User: The target is a DUF1737 domain-containing protein from Methylopila.

Target sequence: MKLYRLLTGPDDSAFCKRVSGALSKGWALAGSPSLTYDPVRQTVIAAQAVTKEVPDVEFSDEIKLSDW

Starting nanobody sequence: QVQLQESGGGLVQAGGSLRLSCAASGGDDYYNAMAWFRQAPGKAREFAAGIRLFSGTTDYEDSVKGRFTISRDNAKNTMYLQMNSLKPEDTAVYYCAAFEADEGESIRKERYVDYWGKGTQVTVSS

This is the structural model for those sequences.
Amino acid sequence: MKLYRLLTGPDDSAFCKRVSGALSKGWALAGSPSLTYDPVRQTVIAAQAVTKEVPDVEFSDEIKLSDW
Amino acid sequence: QVQLQESGGGLVQAGGSLRLSCAASGGDDYYNAMAWFRQAPGKAREFAAGIRLFSGTTDYEDSVKGRFTISRDNAKNTMYLQMNSLKPEDTAVYYCAAFEADEGESIRKERYVDYWGKGTQVTVSS
Repeated sequence: MKLYRLLTGPDDSAFCKRVSGALSKGWALAGSPSLTYDPVRQTVIAAQAVTKEVPDVEFSDEIKLSDW
Repeated sequence: QVQLQESGGGLVQAGGSLRLSCAASGGDDYYNAMAWFRQAPGKAREFAAGIRLFSGTTDYEDSVKGRFTISRDNAKNTMYLQMNSLKPEDTAVYYCAAFEADEGESIRKERYVDYWGKGTQVTVSS
């Protein structure tokens, strides 16, 4: 089964560490990152999709994606 | 690994107030959500209140809604739980929790917690 995450957060070093952490667990980048400005928070929001192939596992609502 | 240290527990009479603190220190671990869980004697540990650190969005178990207020001081890496109108059934060990949660993932589930504090006792007497 293929899992999907859309990682979002402020455009800062913590976000880069989050994406790097996912890569270290075997997630792959899916497409280019997106950036947008949030005028309420006055900050740039980054988004990066990642996917992971997890054989012999069926998706359920009990899956916590960040554990994989 | 990040360390979570609770403080502010104690004995209080029913109707009283307490403010719990959870200071996060050490480690380089990523987390974007924090919560308070509590365990009453002889019961399972249950969610009480949670907060998403970037958005500030809060969530409360129904039994504490309107009485408890969770907040976070990002500059101090400290989460707070203001507990008002305390009842004897609020007697429990209160645990600070921190975890990574993607958007749409629950912040209520105990099994999703990545890091736990050691807990602080709150006792509410009649």

Reply: Every structure and binding outcome here is a computed prediction, not a measurement.

User: Are the binder changes D102G and Y112H predicted to reduce binding to the target?

Reply: Yes, a sharp drop is predicted, so the starting design remains the template, the best design so far. Binder D102 forms salt bridges with target R5 and R18, while binder Y112 hydrogen-bonds to the target backbone at E62. The mutant cannot be placed reliably, and either change could be responsible.

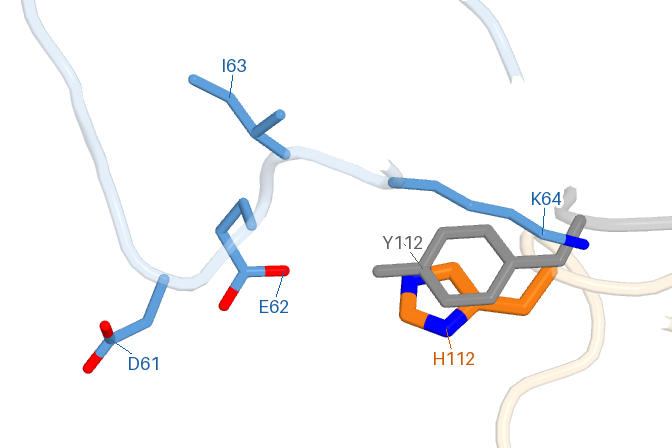
Binder Y112H is shown near target E62, I63 and K64, with the old side chain gray, the new one orange and target residues blue. Only one of the repeated predictions is pictured each time, with dashes for its possible hydrogen bonds; the description keeps to bonds found in a majority of the models.

User: Would you keep the S55G, D102R mutant or drop it?

Reply: Drop it; predicted binding suffers badly, and no convincing complex emerges. Binder S55 only grazes target R41, whereas D102R puts a positive charge where an acid pairs with two target arginines. Repulsion is plausible, though not isolated here.

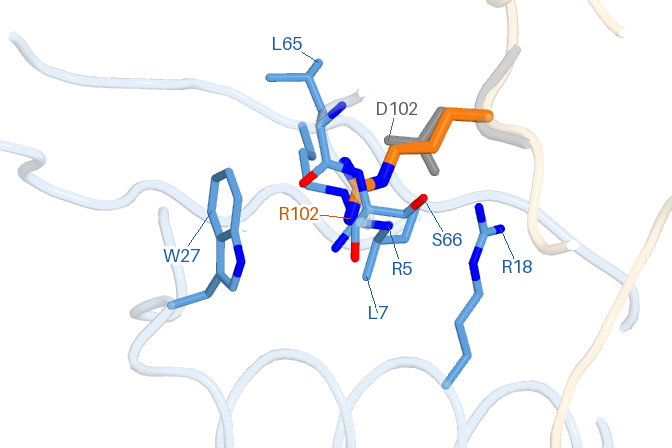
Binder D102R, overlaid on the template's pose, is shown with target R5 and R18.

User: Does the D28H, K109N mutant retain less predicted affinity than the template?

Reply: Yes, it is expected to retain less. Binder K109's salt bridge to target E62 disappears, as does D28's faint contact with target K17. Neither replacement finds a steady partner, and some packing on target A14 and R18 also goes.

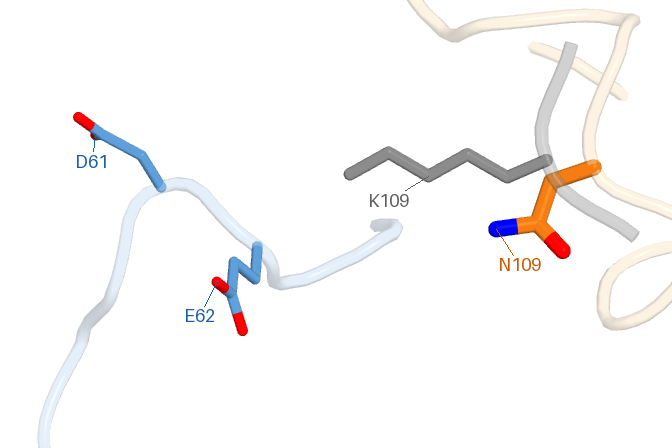
Binder K109N is shown with target D61 and E62.

User: Do Y30W and S55A reduce modelled binding?

Reply: Yes, they reduce it in the model. In CDR1, binder W30 keeps the tyrosine's contact with target R18 but loses A14, while binder A55 gains a backbone hydrogen bond to target R41. These contacts don't clearly explain the decline.

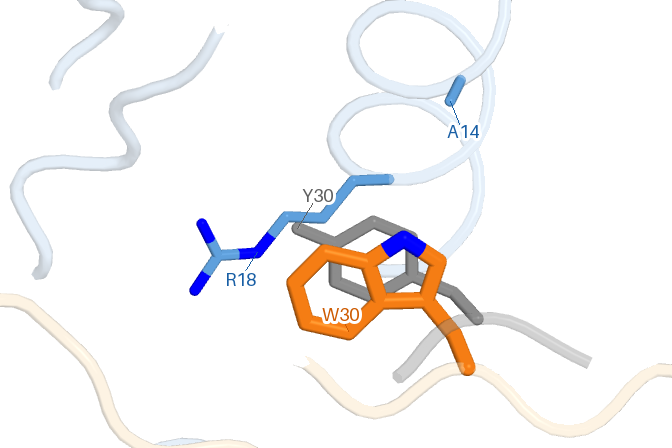
Binder Y30W is shown beside target A14 and R18.

User: Would you keep or drop Y30F with S55F?

Reply: Keep it; predicted binding improves, making this the template. Binder F30 rests on target R18, giving up A14. In CDR2, F55 packs against target R41 and I45 where serine hardly reaches, and binder F54 adds target G9. The broader nonpolar contact may help, although the two changes come together.

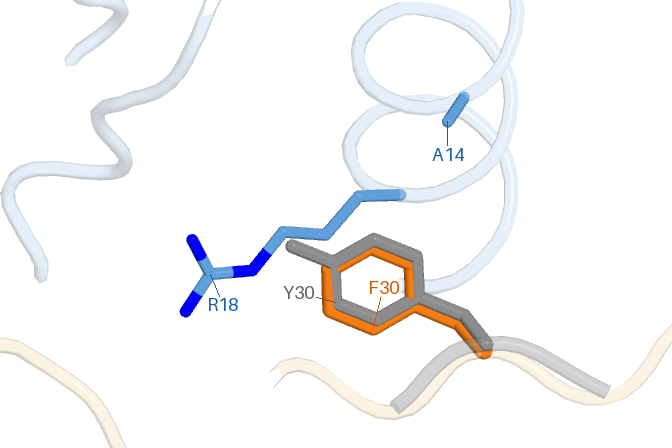
Binder Y30F is shown beside target A14 and R18.

User: Is the F99V, E103F mutant expected to retain less affinity than the template?

Reply: Yes, far less is predicted. Binder F99 and E103, both in CDR3, only brush target K64 and T8, respectively, yet the mutant has no dependable placement. Such light contacts don't account for so large a loss.

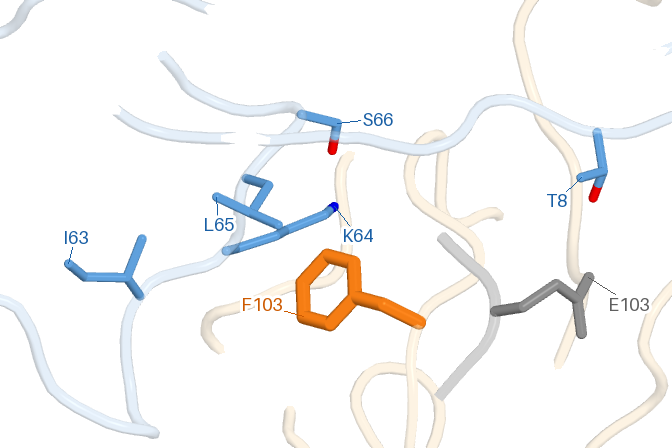
Binder E103F, overlaid on the template's pose, is shown with target T8, K64 and L65.

User: Does F55T reduce predicted binding?

Reply: No, predicted binding holds, and the template stays. Threonine still leans on target R41 but loses I45, suggesting that a ring at binder position 55 is not essential.

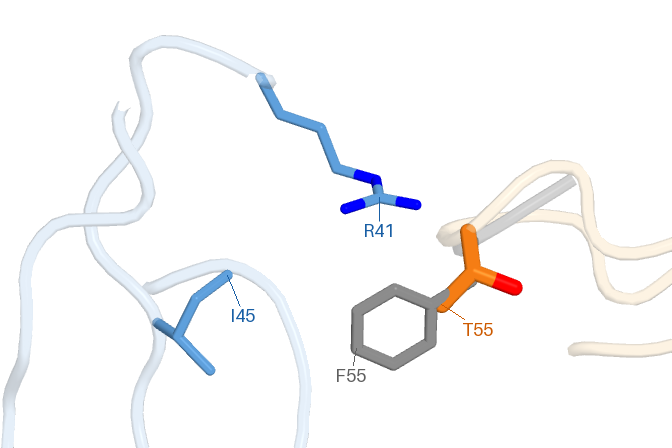
Binder F55T is shown with target R41 and I45.

User: Would you keep or drop the F54E, D102E mutant?

Reply: Either way; computed binding hardly shifts, so the template stands. Binder E102 preserves the salt bridges to target R5 and R18. Binder F54 covers target G9, P10, R41, T43 and I45; E54 keeps only P10, but neighbouring F55 spreads onto P10 and T43, perhaps compensating. Elsewhere, binder A101 gains a backbone hydrogen bond to target R18, while binder E105 and K109 lose their links to target L65 and E62.

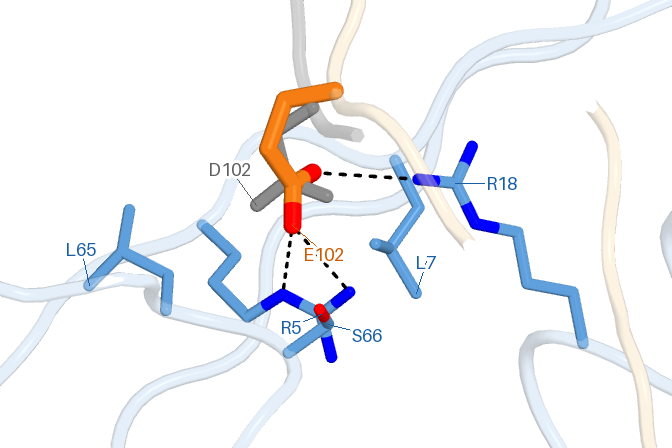
Binder D102E is shown with target R5, R18 and L65.

User: Does the F54L, E100Y mutant retain less predicted affinity than the template?

Reply: Yes, it is expected to retain far less, and its position on the target is uncertain. Binder E100 forms salt bridges with target R5 and R18, which an uncharged tyrosine cannot replace. Leucine also offers the patch around target P10 less surface than binder F54 does. Since the previous mutant tolerates losing that ring, E100Y is the likelier cause, though that is an inference.

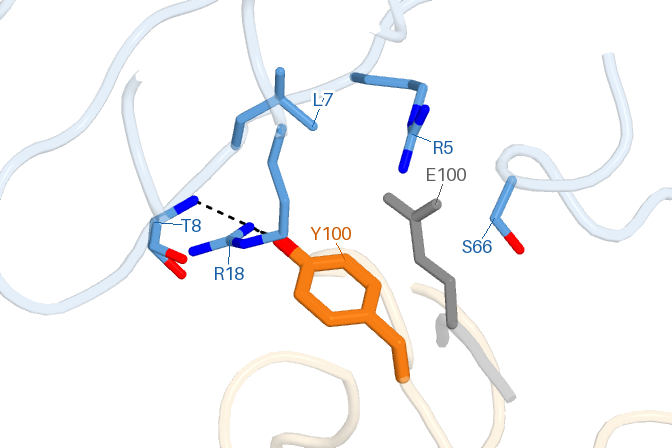
Binder E100Y is shown with target R5, R18 and S66.

User: Do F55Y and E105N reduce modelled binding?

Reply: No, modelled binding holds, and neither change carries forward. Binder Y55 trades packing on target R41 and I45 for hydrogen bonds to T8 and R41. Binder N105 loses the glutamate's hydrogen bond to the backbone of target L65. Gains and losses may cancel.

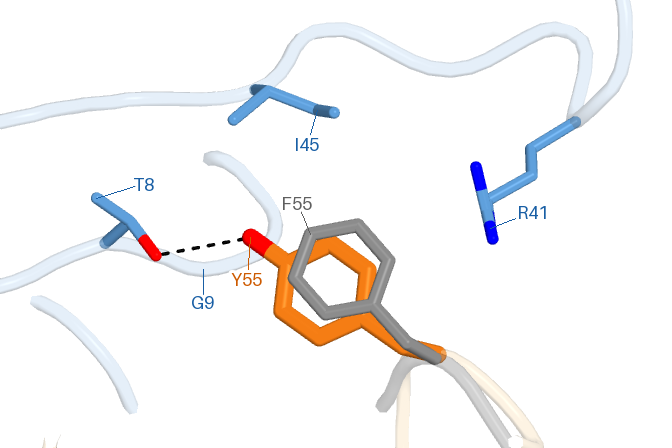
Binder F55Y is shown with target T8, R41 and I45.

User: Would you keep the D28E mutant or drop it?

Reply: Either way; predicted binding is about level, so the template keeps D28. That CDR1 aspartate only skims target K17, and the longer glutamate finds no lasting partner, as might be expected at the edge of an interface.

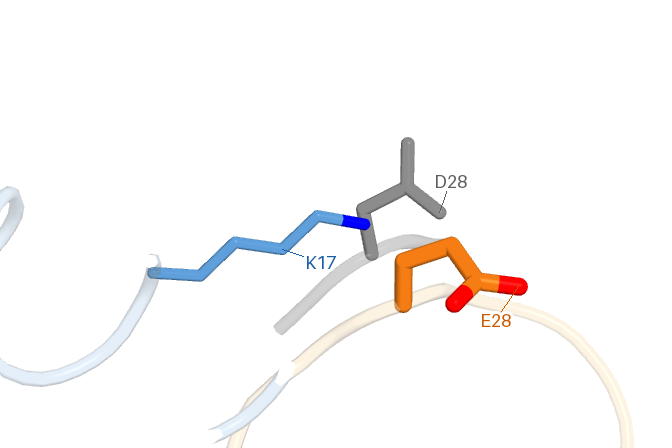
Binder D28E is shown with target K17.

User: Does the Y112F mutant retain less computed affinity than the template?

Reply: No, it is predicted to hold more, and it becomes the template. Removing the hydroxyl costs this CDR3 residue its hydrogen bond to the backbone of target E62. However, the ring now lies against target E62 and I63 as well as K64, and the backbone hydrogen bond to K64 survives. Wider packing seems to be worth more here than the polar contact.

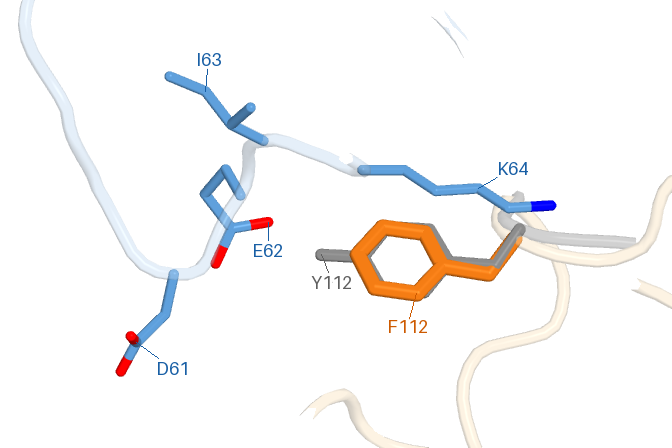
Binder Y112F is shown with target E62, I63 and K64.

User: Do F30S and F55W reduce predicted binding?

Reply: Yes, predicted binding falls. Binder S30 loses the ring's contact with target R18, and binder E100 stops packing on that arginine too. Binder W55 still covers target R41 and I45 and adds a backbone hydrogen bond to R41. The loss of cover around R18 looks the likelier explanation, although neither change appears alone.

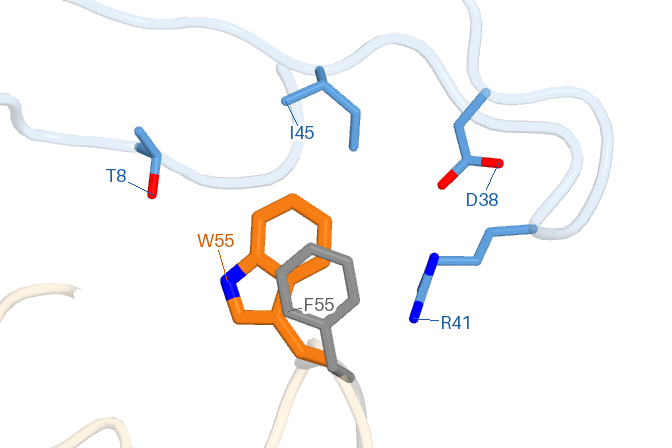
Binder F55W is shown with target T8, R41 and I45.

User: Would you keep or drop D102E with R111K?

Reply: Either way; modelled binding scarcely moves, and the template is unchanged. Binder E102 keeps both salt bridges to target R5 and R18 and adds packing on R5 and L65. Binder K111 retains the arginine's salt bridge and packing with target E62 but loses the hydrogen bond to its backbone. Both changes preserve charge, which may be why they are tolerated.

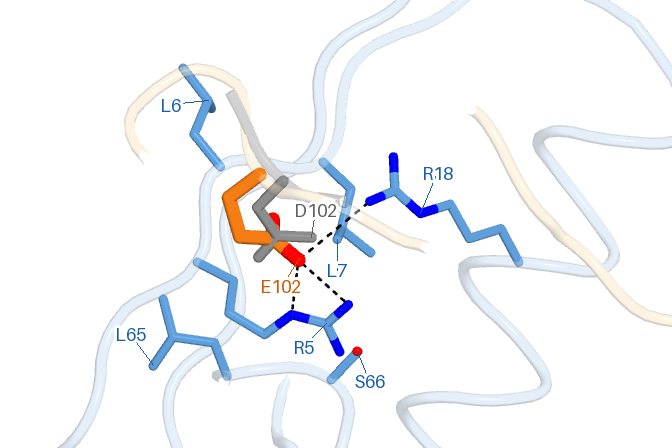
Binder D102E is shown with target R5, R18 and L65.

User: Is the F30Y mutant expected to retain less affinity than the template?

Reply: No, about the same is predicted, so F30 stays. Restoring the binder's tyrosine keeps the contact with target R18 and recovers A14, with no evident benefit. This hints that the earlier gain from Y30F with S55F owes more to position 55.

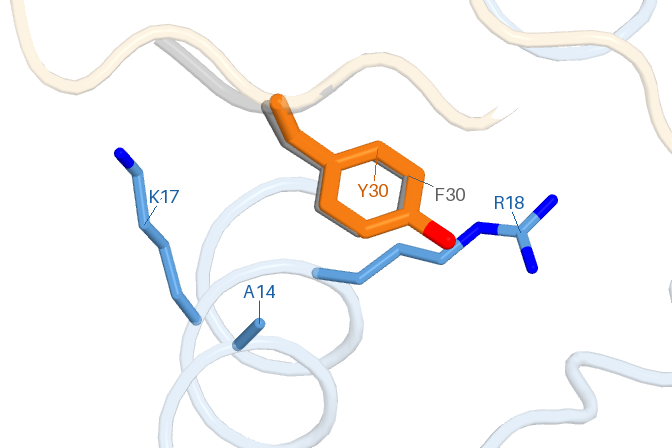
Binder F30Y is shown with target A14, K17 and R18.

User: Do F99L and A101Y reduce computed binding?

Reply: No, computed binding increases, and both changes enter the template. Binder L99 only grazes target K64, just as the phenylalanine does. Binder Y101 makes a backbone hydrogen bond to target R18, which alanine hardly reaches. Nearby, binder D102 gains packing on target L65, and binder E103 both rests against and hydrogen-bonds to target T8. The CDR3 loop may be settling more closely onto the target, but neither change can take the credit alone.

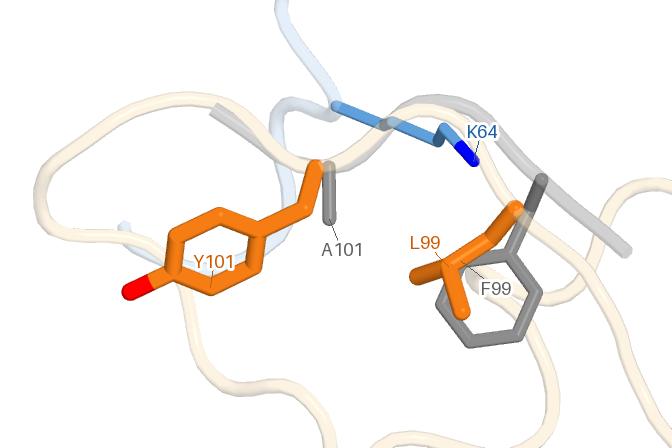
Binder A101Y and F99L are shown with target K64.

User: Which design is best overall?

Reply: The one carrying Y30F, S55F, F99L, A101Y and Y112F. It is predicted to bind far better than the starting nanobody, and its interface is modelled with confidence.

Final sequence: QVQLQESGGGLVQAGGSLRLSCAASGGDDFYNAMAWFRQAPGKAREFAAGIRLFFGTTDYEDSVKGRFTISRDNAKNTMYLQMNSLKPEDTAVYYCAALEYDEGESIRKERFVDYWGKGTQVTVSS

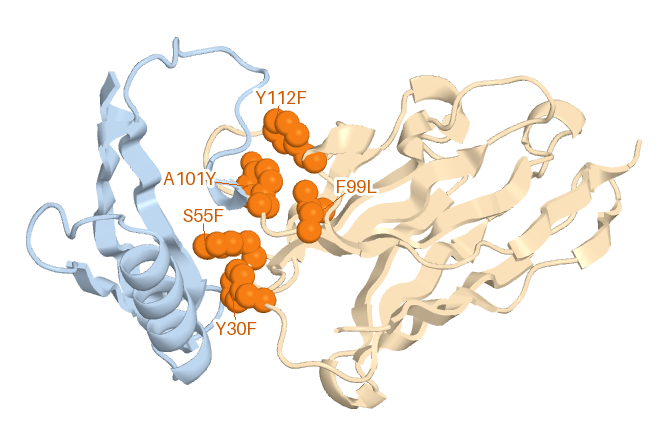
The whole final complex is shown with the target pale blue, the binder pale orange and the side chains that differ from the start as orange spheres.

User: What does this target want from a binder?

Reply: The predictions favor acids at binder positions 100 and 102, facing target R5 and R18; either aspartate or glutamate serves at 102. They also favor phenylalanine over tyrosine at binder 112, along target E62 to K64, and phenylalanine or tyrosine at binder 30, against target R18. Binder L99 and Y101 help as a pair.

In CDR2, binder F54 and F55 cover the patch around target P10, R41 and I45, though this region is more forgiving and threonine does about as well at 55. Positive side chains at binder 109 and 111 suit the acidic target D61 and E62, with lysine apparently able to replace arginine at 111.

The main thing to avoid is removing an acid at binder 100 or 102: every such mutant is predicted to bind far worse, although each carries a second change. F99V with E103F fares as badly, and mutants with serine or tryptophan at binder 30, or asparagine at 109, also fall behind, again alongside other changes.